Mutating a minibinder against D-aminoacyl-tRNA deacylase

The target is D-aminoacyl-tRNA deacylase from Bacillota.

Target sequence: MRAIVQRINSCVLSVDGKEVSRCGFGYLVLLGFTQGDTREKADYIVNRIVNMRIFRDGEGKLNLSLKEVGGQVMAVSNFTLYANPATGRRPDFSSALNHAEAKPLYDYTVNKFKELLGNVAQGAFGEHMHLETNLDGPVTVVFEK

Starting binder sequence: GLIVRAEFYEDNAIFVVVNENGKFVVLLLPKDEKPEVVEEDEDGRVITLKLSSGSEQKIIFMDDDDDDDDDKFDIKDTGSKTVVRTVIDYPDR

This is the structural model for those sequences.
Amino acid sequence: MRAIVQRINSCVLSVDGKEVSRCGFGYLVLLGFTQGDTREKADYIVNRIVNMRIFRDGEGKLNLSLKEVGGQVMAVSNFTLYANPATGRRPDFSSALNHAEAKPLYDYTVNKFKELLGNVAQGAFGEHMHLETNLDGPVTVVFEK
Amino acid sequence: GLIVRAEFYEDNAIFVVVNENGKFVVLLLPKDEKPEVVEEDEDGRVITLKLSSGSEQKIIFMDDDDDDDDDKFDIKDTGSKTVVRTVIDYPDR
């Protein structure tokens, strides 16, 4: 299971030119799923994300967690996290779970974020999504379990 | 650090950023973006990319083994704001 976490000021997600989801100050979380992924791996990654300290304190040091700054989460499934471009000119996505297998894991992961944080913005799973993201930093954190 | 560019979508490209340990991240950036690795720390845990805007993006590779909550990063955080437009799609859904 892979996650990319980006500190954001905002993210607006649209499908077919219509806004579907919006997130303010906090994280954009991109989630990738592969064969052998489990709910336990999702629990591990979610707890790491919620507890890590990558927000600035009053002295400008990265000492604050998402909850300490009252940050929000948008969780979006992105199968391209398992892209393997080393196999040729066209990216290879054979390591990514299909939609039917990935959807339950994505839904579980979103619900885990909701358990810890309350409301969580989510993507339009399996849709052609346009994201407009105001990145803060930018700071990107990469998880793999 | 290494950056491998692959065309993915008309307005975006896939950039694979690889650290010294062979770990990598897949980024979606505008296809005319020219990210450059300008710094990599001794352990390959932190890579700094310079973007065309002059902004520096920090990429942090987290370990999966320790369960240790060591998220203390000696990172210069400028607090810069960078707007990025990306597309997430799977052609053969």
């Amino acid at each position: 299971m892979r996650a990319i976490v980006q500190r954001i000021n905002s993210c607006v997600l649209s499908v077919d030119g219509k806004e579907v989801s919006r997130c303010g100050f906090g994280y954009l979380v991109l989630l990738g799923f592969t064969q052998g992924d489990t709910r336990e791996k999702a629990d591990y990654i979610v707890n790491r994300i919620v507890n890590m300290r990558i927000f600035r304190d009053g002295e400008g040091k990265l000492n604050l967690s998402l909850k300490e700054v009252g940050g929000q989460v948008m969780a979006v499934s992105n199968f391209t996290l398992y892209a393997n471009p080393a196999t040729g000119r066209r990216p290879d996505f054979s390591s990514a779970l299909n939609h039917a297998e990935a959807k339950p894991l994505y839904d579980y992961t979103v619900n885990k974020f909701k358990e810890l944080l309350g409301n969580v913005a989510q993507g339009a799973f399996g849709e052609h999504m346009h994201l407009e993201t105001n990145l803060d930093g930018p700071v990107t954190v990469v998880f793999e379990k | 650090g290494l950056i491998v560019r692959a065309e993915f979508y008309e307005d975006n490209a896939i950039f694979v950023v690889v650290n010294e340990n062979g770990k990598f991240v897949v980024l979606l950036l505008p296809k005319d973006e020219k990210p450059e690795v300008v710094e990599e720390d001794e352990d390959g845990r932190v890579i700094t990319l310079k973007l065309s805007s002059g902004s520096e993006q920090k990429i942090i590779f987290m370990d999966d083994d320790d369960d240790d909550d060591d998220d203390k990063f000696d990172i210069k955080d400028t607090g810069s704001k960078t707007v990025v437009r990306t597309v997430i799609d799977y052609p053969d859904r």

All structures and effects on binding described here are computed predictions, not measurements.

Variant 1. Asn19→Val changes a residue in the binder's second strand that has no steady target contact. The variant underperforms the reference, the starting design, by a wide margin in silico. Valine makes no steady contact either, and binder Phe8 loses its packing on target Thr80. Asparagine may help shape the binder itself, but the contacts do not explain so large a drop.

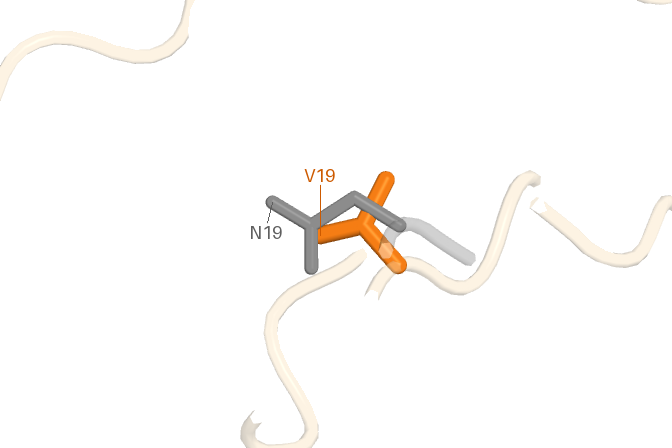
Asn19→Val, with no target residue near enough to draw; close-ups show the old side chain gray, the new one orange and target residues blue. Only one of the repeated predictions is pictured each time, with dashes for its possible hydrogen bonds; the text counts only contacts that most of the models share.

Variant 2. Arg93→Gln alters the binder's last residue, which grazes target His99 and Gly126. In silico, the variant is about level with the reference, which stays. Glutamine still brushes His99, so the positive charge here seems dispensable.

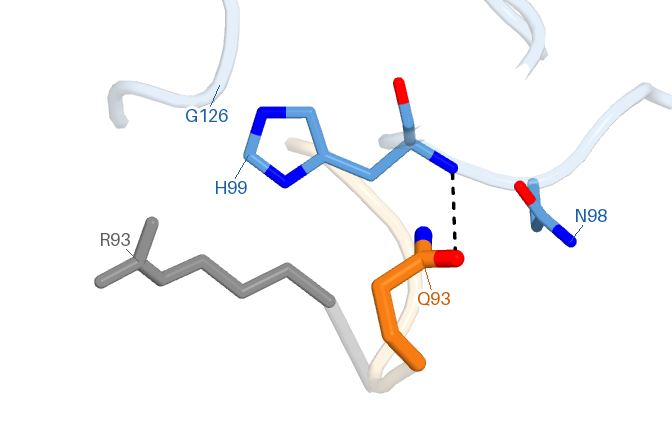
Arg93→Gln with target Asn98, His99 and Gly126.

Variant 3. Asp71→Lys reverses the charge of a binder loop residue resting on target Met52. The variant roughly matches the reference in silico and is not kept. Lysine has no steady contact, but binder Asp69 gains a salt bridge to target Arg48. This acid-rich loop may be able to trade one contact for another.

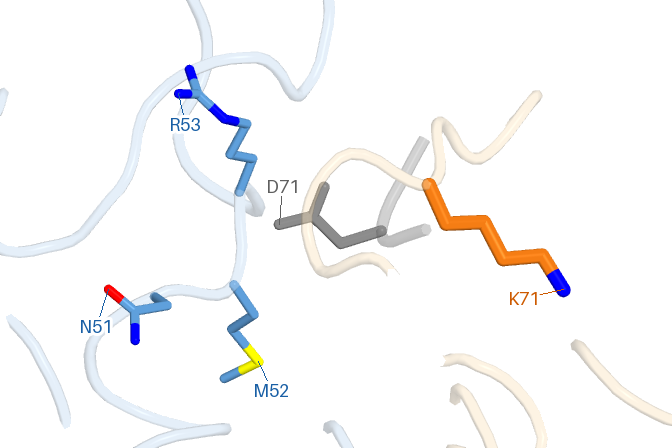
Asp71→Lys with target Asn51, Met52 and Arg53.

Variant 4. Tyr90→Trp enlarges an aromatic residue in the binder's tail that lies against target Phe79. Performance in silico is essentially unchanged, so tyrosine stays. Tryptophan keeps Phe79 and also reaches target Ser77, Asn98, His99, Ala102, Phe125 and Gly126. The larger ring apparently fits, but touching more of the target does not guarantee stronger predicted binding.

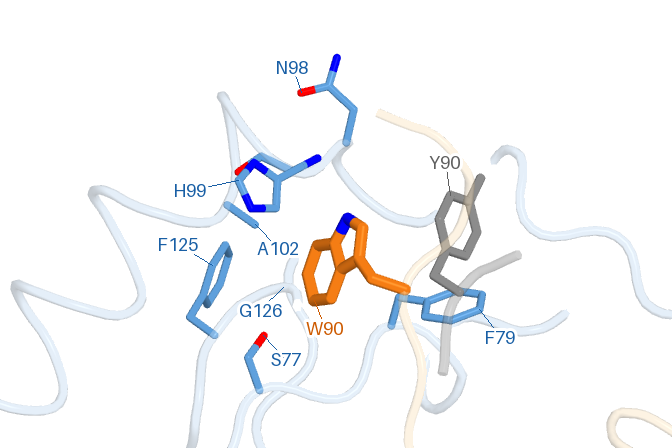
Tyr90→Trp with target Phe79, His99, Phe125 and neighbors.

Variant 5. Leu28→Phe replaces a residue in the binder's third strand that lightly touches target Asn78 and Thr80. This variant underperforms in silico and is dropped. Phenylalanine packs against Thr80, and binder Lys72 gains contact with target Arg53. The rigid ring may suit this space less well than leucine, though the contacts show no clear penalty.

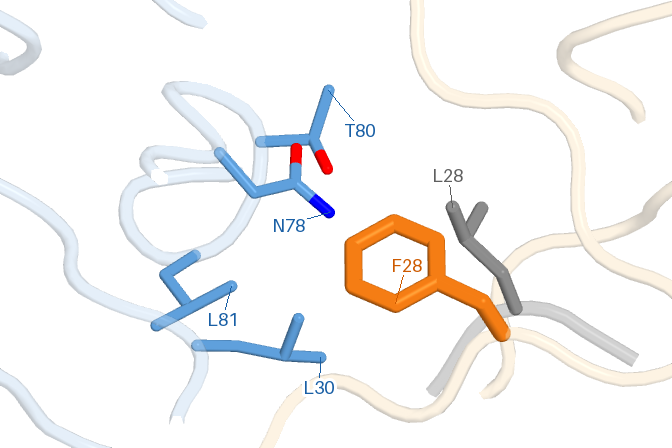
Leu28→Phe with target Leu30, Asn78, Thr80 and Leu81.

Variant 6. Ile60→Val trims a residue in the binder's sixth strand that packs on target Val141 and forms backbone hydrogen bonds with Thr140 and Val142. The variant outperforms the reference in silico and takes its place. Valine preserves these contacts. Binder Met62, Asp65 and Asp70 gain contacts with target Arg48, Tyr44 and Asn51, respectively, while binder Asp77 leaves target Leu62. Valine suits a strand as isoleucine does, and its smaller size may let the following loop settle against the target.

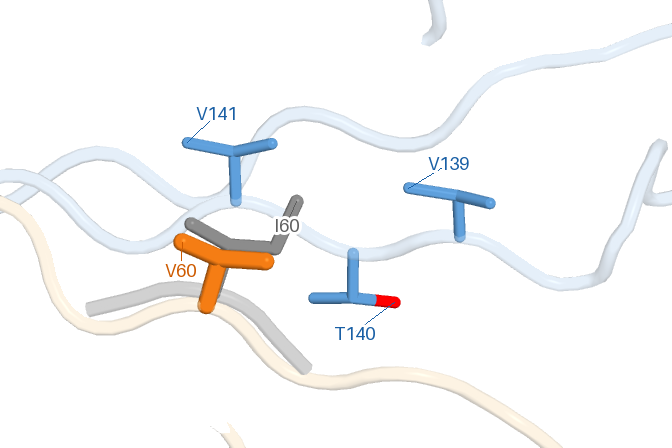
Ile60→Val with target Val139, Thr140 and Val141.

Variant 7. Glu7→Tyr puts a ring in the binder's first strand, where glutamate only skims target Pro91. In silico it underperforms the new reference, so glutamate remains. Tyrosine packs on target Arg90, Pro91 and Phe93, but binder Ala6, Phe8 and Ile14 lose their respective contacts with target Pro91, Thr80 and Phe93. The ring seems to gain its contacts at its neighbors' expense.

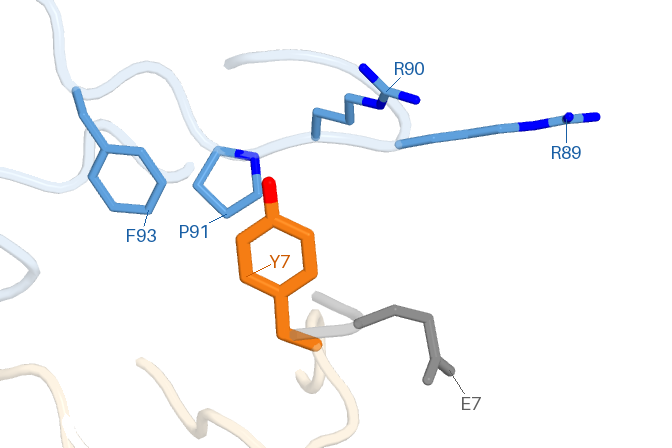
Glu7→Tyr with target Arg89, Arg90, Pro91 and Phe93.

Variant 8. Val60→Phe revisits the binder position that packs on target Val141 and pairs with Thr140 and Val142. The variant underperforms heavily in silico, and valine is retained. Phenylalanine keeps the backbone bonds and adds packing on target Leu62 and Val139. Despite some new contacts in the following loop, binder Met62, Asp70 and Phe73 lose target Arg48, Asn51 and Met52, respectively. With valine ahead of both isoleucine and phenylalanine, extra bulk here probably displaces that loop.

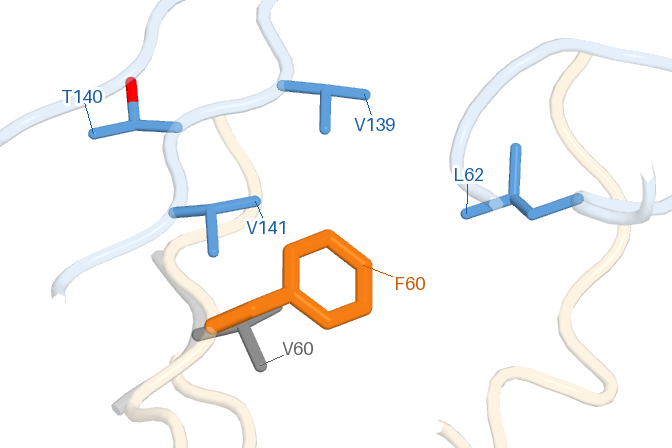
Val60→Phe with target Leu62, Val139, Thr140 and Val141.

Variant 9. Phe73→Tyr adds a hydroxyl to a binder loop residue nestled against target Met52, Arg53, Ile54 and Val141. In silico, the variant underperforms by far and is discarded. Tyrosine only grazes target Arg53, Ile54 and Leu62, and binder Met62 and Asp65 lose target Arg48 and Tyr44. This largely hydrophobic patch likely has no room or partner for a hydroxyl.

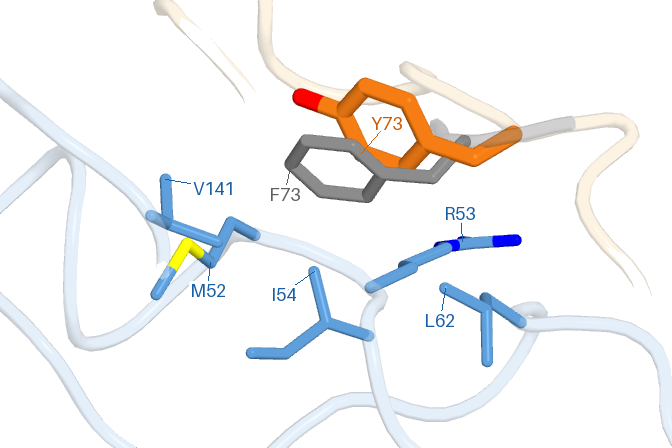
Phe73→Tyr with target Met52, Arg53, Ile54, Leu62 and Val141.

Variant 10. Asp89→Ala removes an acid just past the binder's seventh strand that packs on target His128 and hydrogen-bonds to it. This variant outperforms in silico and becomes the reference, carrying Val60 with it. Alanine keeps the packing without the hydrogen bond, and binder Tyr90 loses a hydrogen bond to target Ser77. The contacts do not account for the gain, though removing a charge near target Glu127 might help.

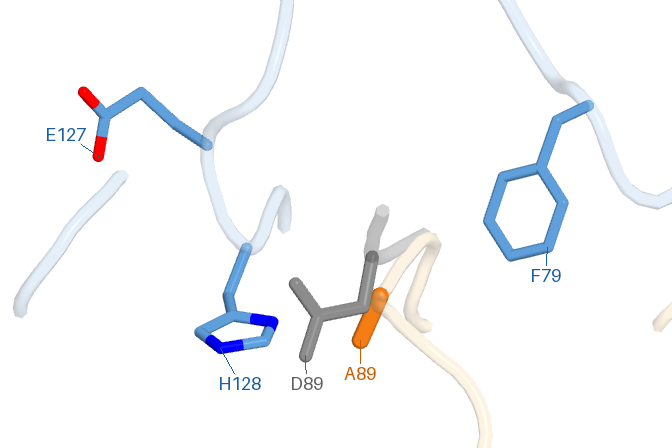
Asp89→Ala with target Phe79, Glu127 and His128.

Variant 11. Lys81→Ser shortens a residue in the binder's seventh strand that leans on target Asn9. The result is about even with the reference in silico, and lysine stays. Serine only brushes target Asn9, Asn134 and Leu135. Binder Thr82 gains packing on target Leu135 while binder Pro91 leaves target Phe79, so small shifts may cancel out.

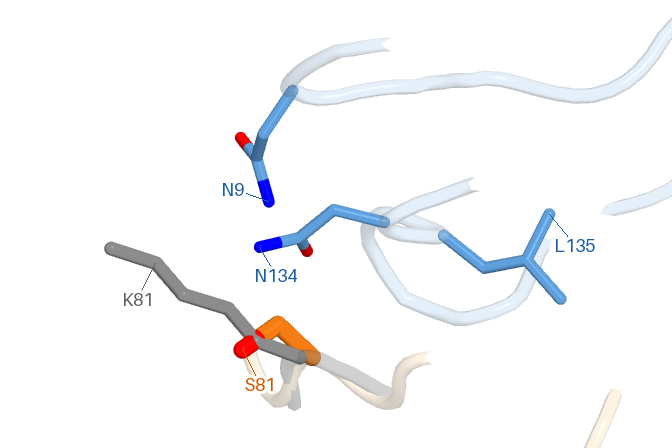
Lys81→Ser with target Asn9, Asn134 and Leu135.

Variant 12. Gly79→Val adds a side chain where the binder's loop passes lightly over target Arg56, Asp136 and Gly137. It severely underperforms in silico and is set aside. Valine finds no steady contact, and binder Met62, Asp70 and Phe73 lose target Arg48, Asn51 and Arg53, respectively. The loop may need a backbone bend that glycine adopts most easily.

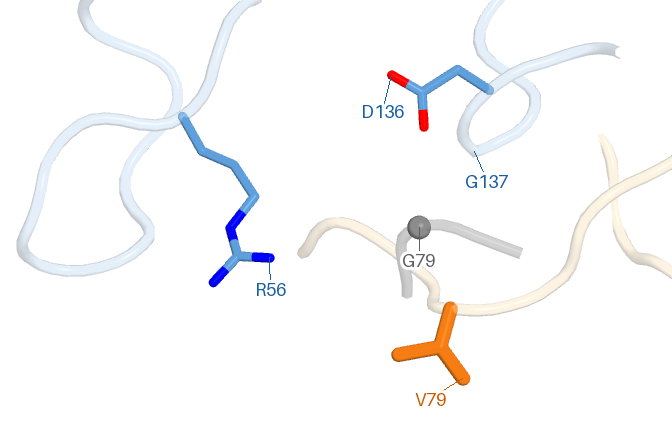
Gly79→Val with target Arg56, Asp136 and Gly137.

Variant 13. Asp77→Asn neutralizes a binder loop residue that forms salt bridges with target Arg7 and Arg56. The reference stays, as this variant underperforms it greatly in silico. Asparagine merely grazes Arg56, both bridges vanish, and binder Ile75 loses target Val139. Because the two side chains are nearly the same shape, the negative charge is probably what matters.

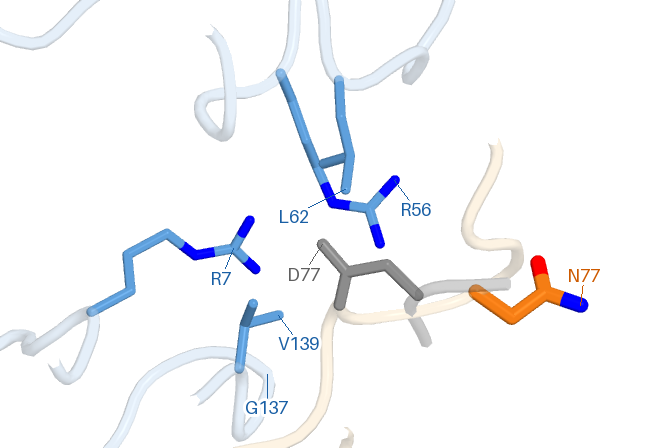
Asp77→Asn with target Arg7, Arg56 and neighbors.

Variant 14. Val25→Arg changes a residue in the binder's third strand that sits against target Ile4 and Val142. In silico the variant underperforms drastically, and it is not adopted. No reliable bound arrangement is predicted, so its contacts cannot be read. A long, charged side chain is likely hard to bury against these hydrophobic residues.

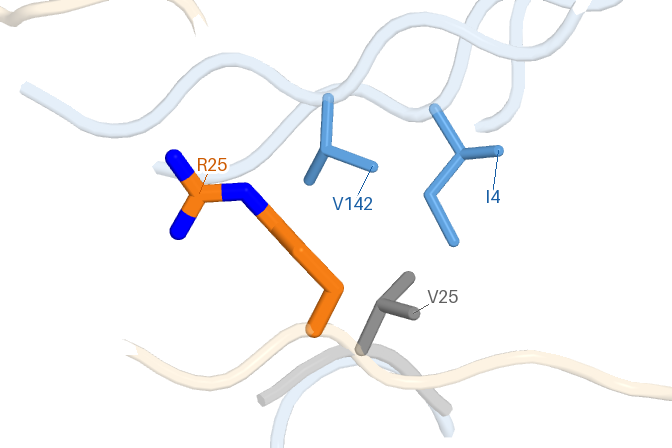
Val25→Arg with target Ile4 and Val142.

Variant 15. Gly79→Ala adds just a methyl group to the binder loop beside target Arg56, Asp136 and Gly137. The variant underperforms by a large margin in silico, so glycine remains. Alanine only skims Arg56, and binder Met62, Asp70 and Phe73 lose the same contacts as with valine. This suggests a need for glycine's flexibility or its lack of a side chain.

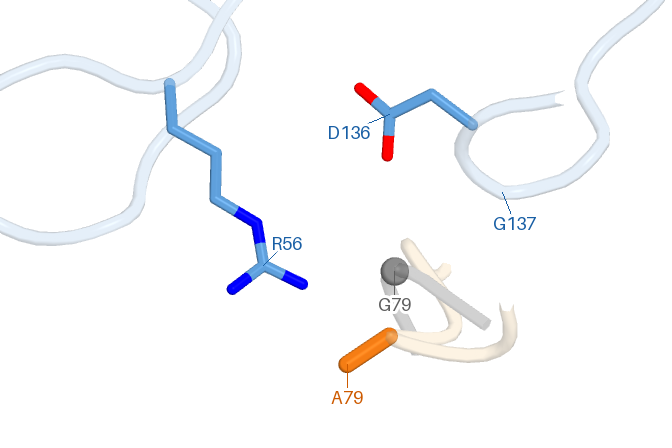
Gly79→Ala with target Arg56, Asp136 and Gly137.

Variant 16. Ser80→Gly strips the side chain from a binder loop residue whose backbone hydrogen-bonds to target Gly137. The variant performs on a par with the reference in silico and is not carried forward. The bond survives, and binder Asp66 gains a salt bridge to target Arg48. This position seems to work mainly through its backbone.

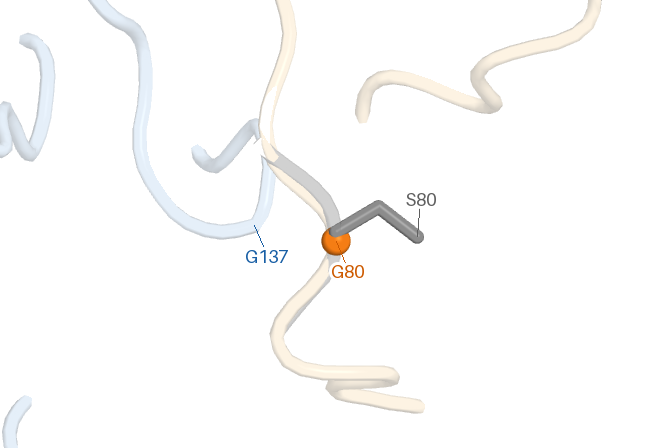
Ser80→Gly with target Gly137.

The best design carries Ile60→Val/Asp89→Ala. It far outperforms the starting design in silico, and its interface is predicted with confidence.

Final binder sequence: GLIVRAEFYEDNAIFVVVNENGKFVVLLLPKDEKPEVVEEDEDGRVITLKLSSGSEQKIVFMDDDDDDDDDKFDIKDTGSKTVVRTVIAYPDR

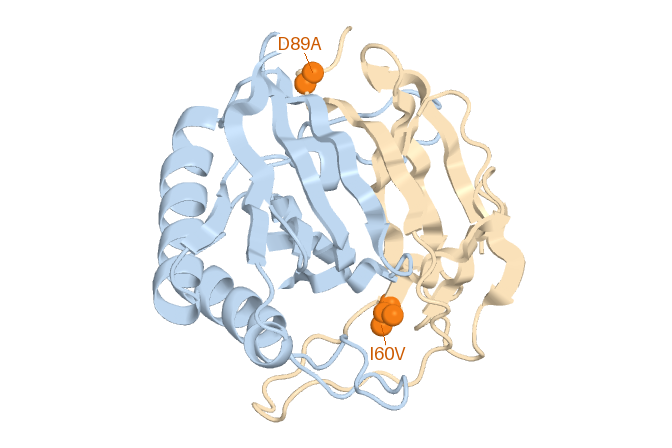
The final complex, with the target pale blue, the binder pale orange and the side chains that differ from the start as orange spheres.

The predictions favor a binder that pairs backbone to backbone with two stretches of this target: binder Lys58, Val60 and Met62 along target Pro138 to Val142, and binder Ser80 to Ile88 along target Met129 to Gly137. Binder Phe8 and Ile14 also pack on target Phe93, though neither was mutated.

Among the side chains tested, the predictions favor a compact valine at binder position 60 against target Val141, valine at 25 against target Ile4 and Val142, and phenylalanine at 73 against target Met52 and Ile54. They also favor an acid at 77 for target Arg7 and Arg56, glycine at 79, and alanine over aspartate at 89 beside target His128. Asn19 is worth keeping despite having no steady target contact, while binder positions 71, 80, 81, 90 and 93 tolerate the substitutions tried.

The changes to avoid, by these predictions, are charge or a hydroxyl in the hydrophobic patches, loss of the charge at binder position 77, a side chain at 79, and aromatic rings at 7, 28 or 60, even though those rings add contacts of their own.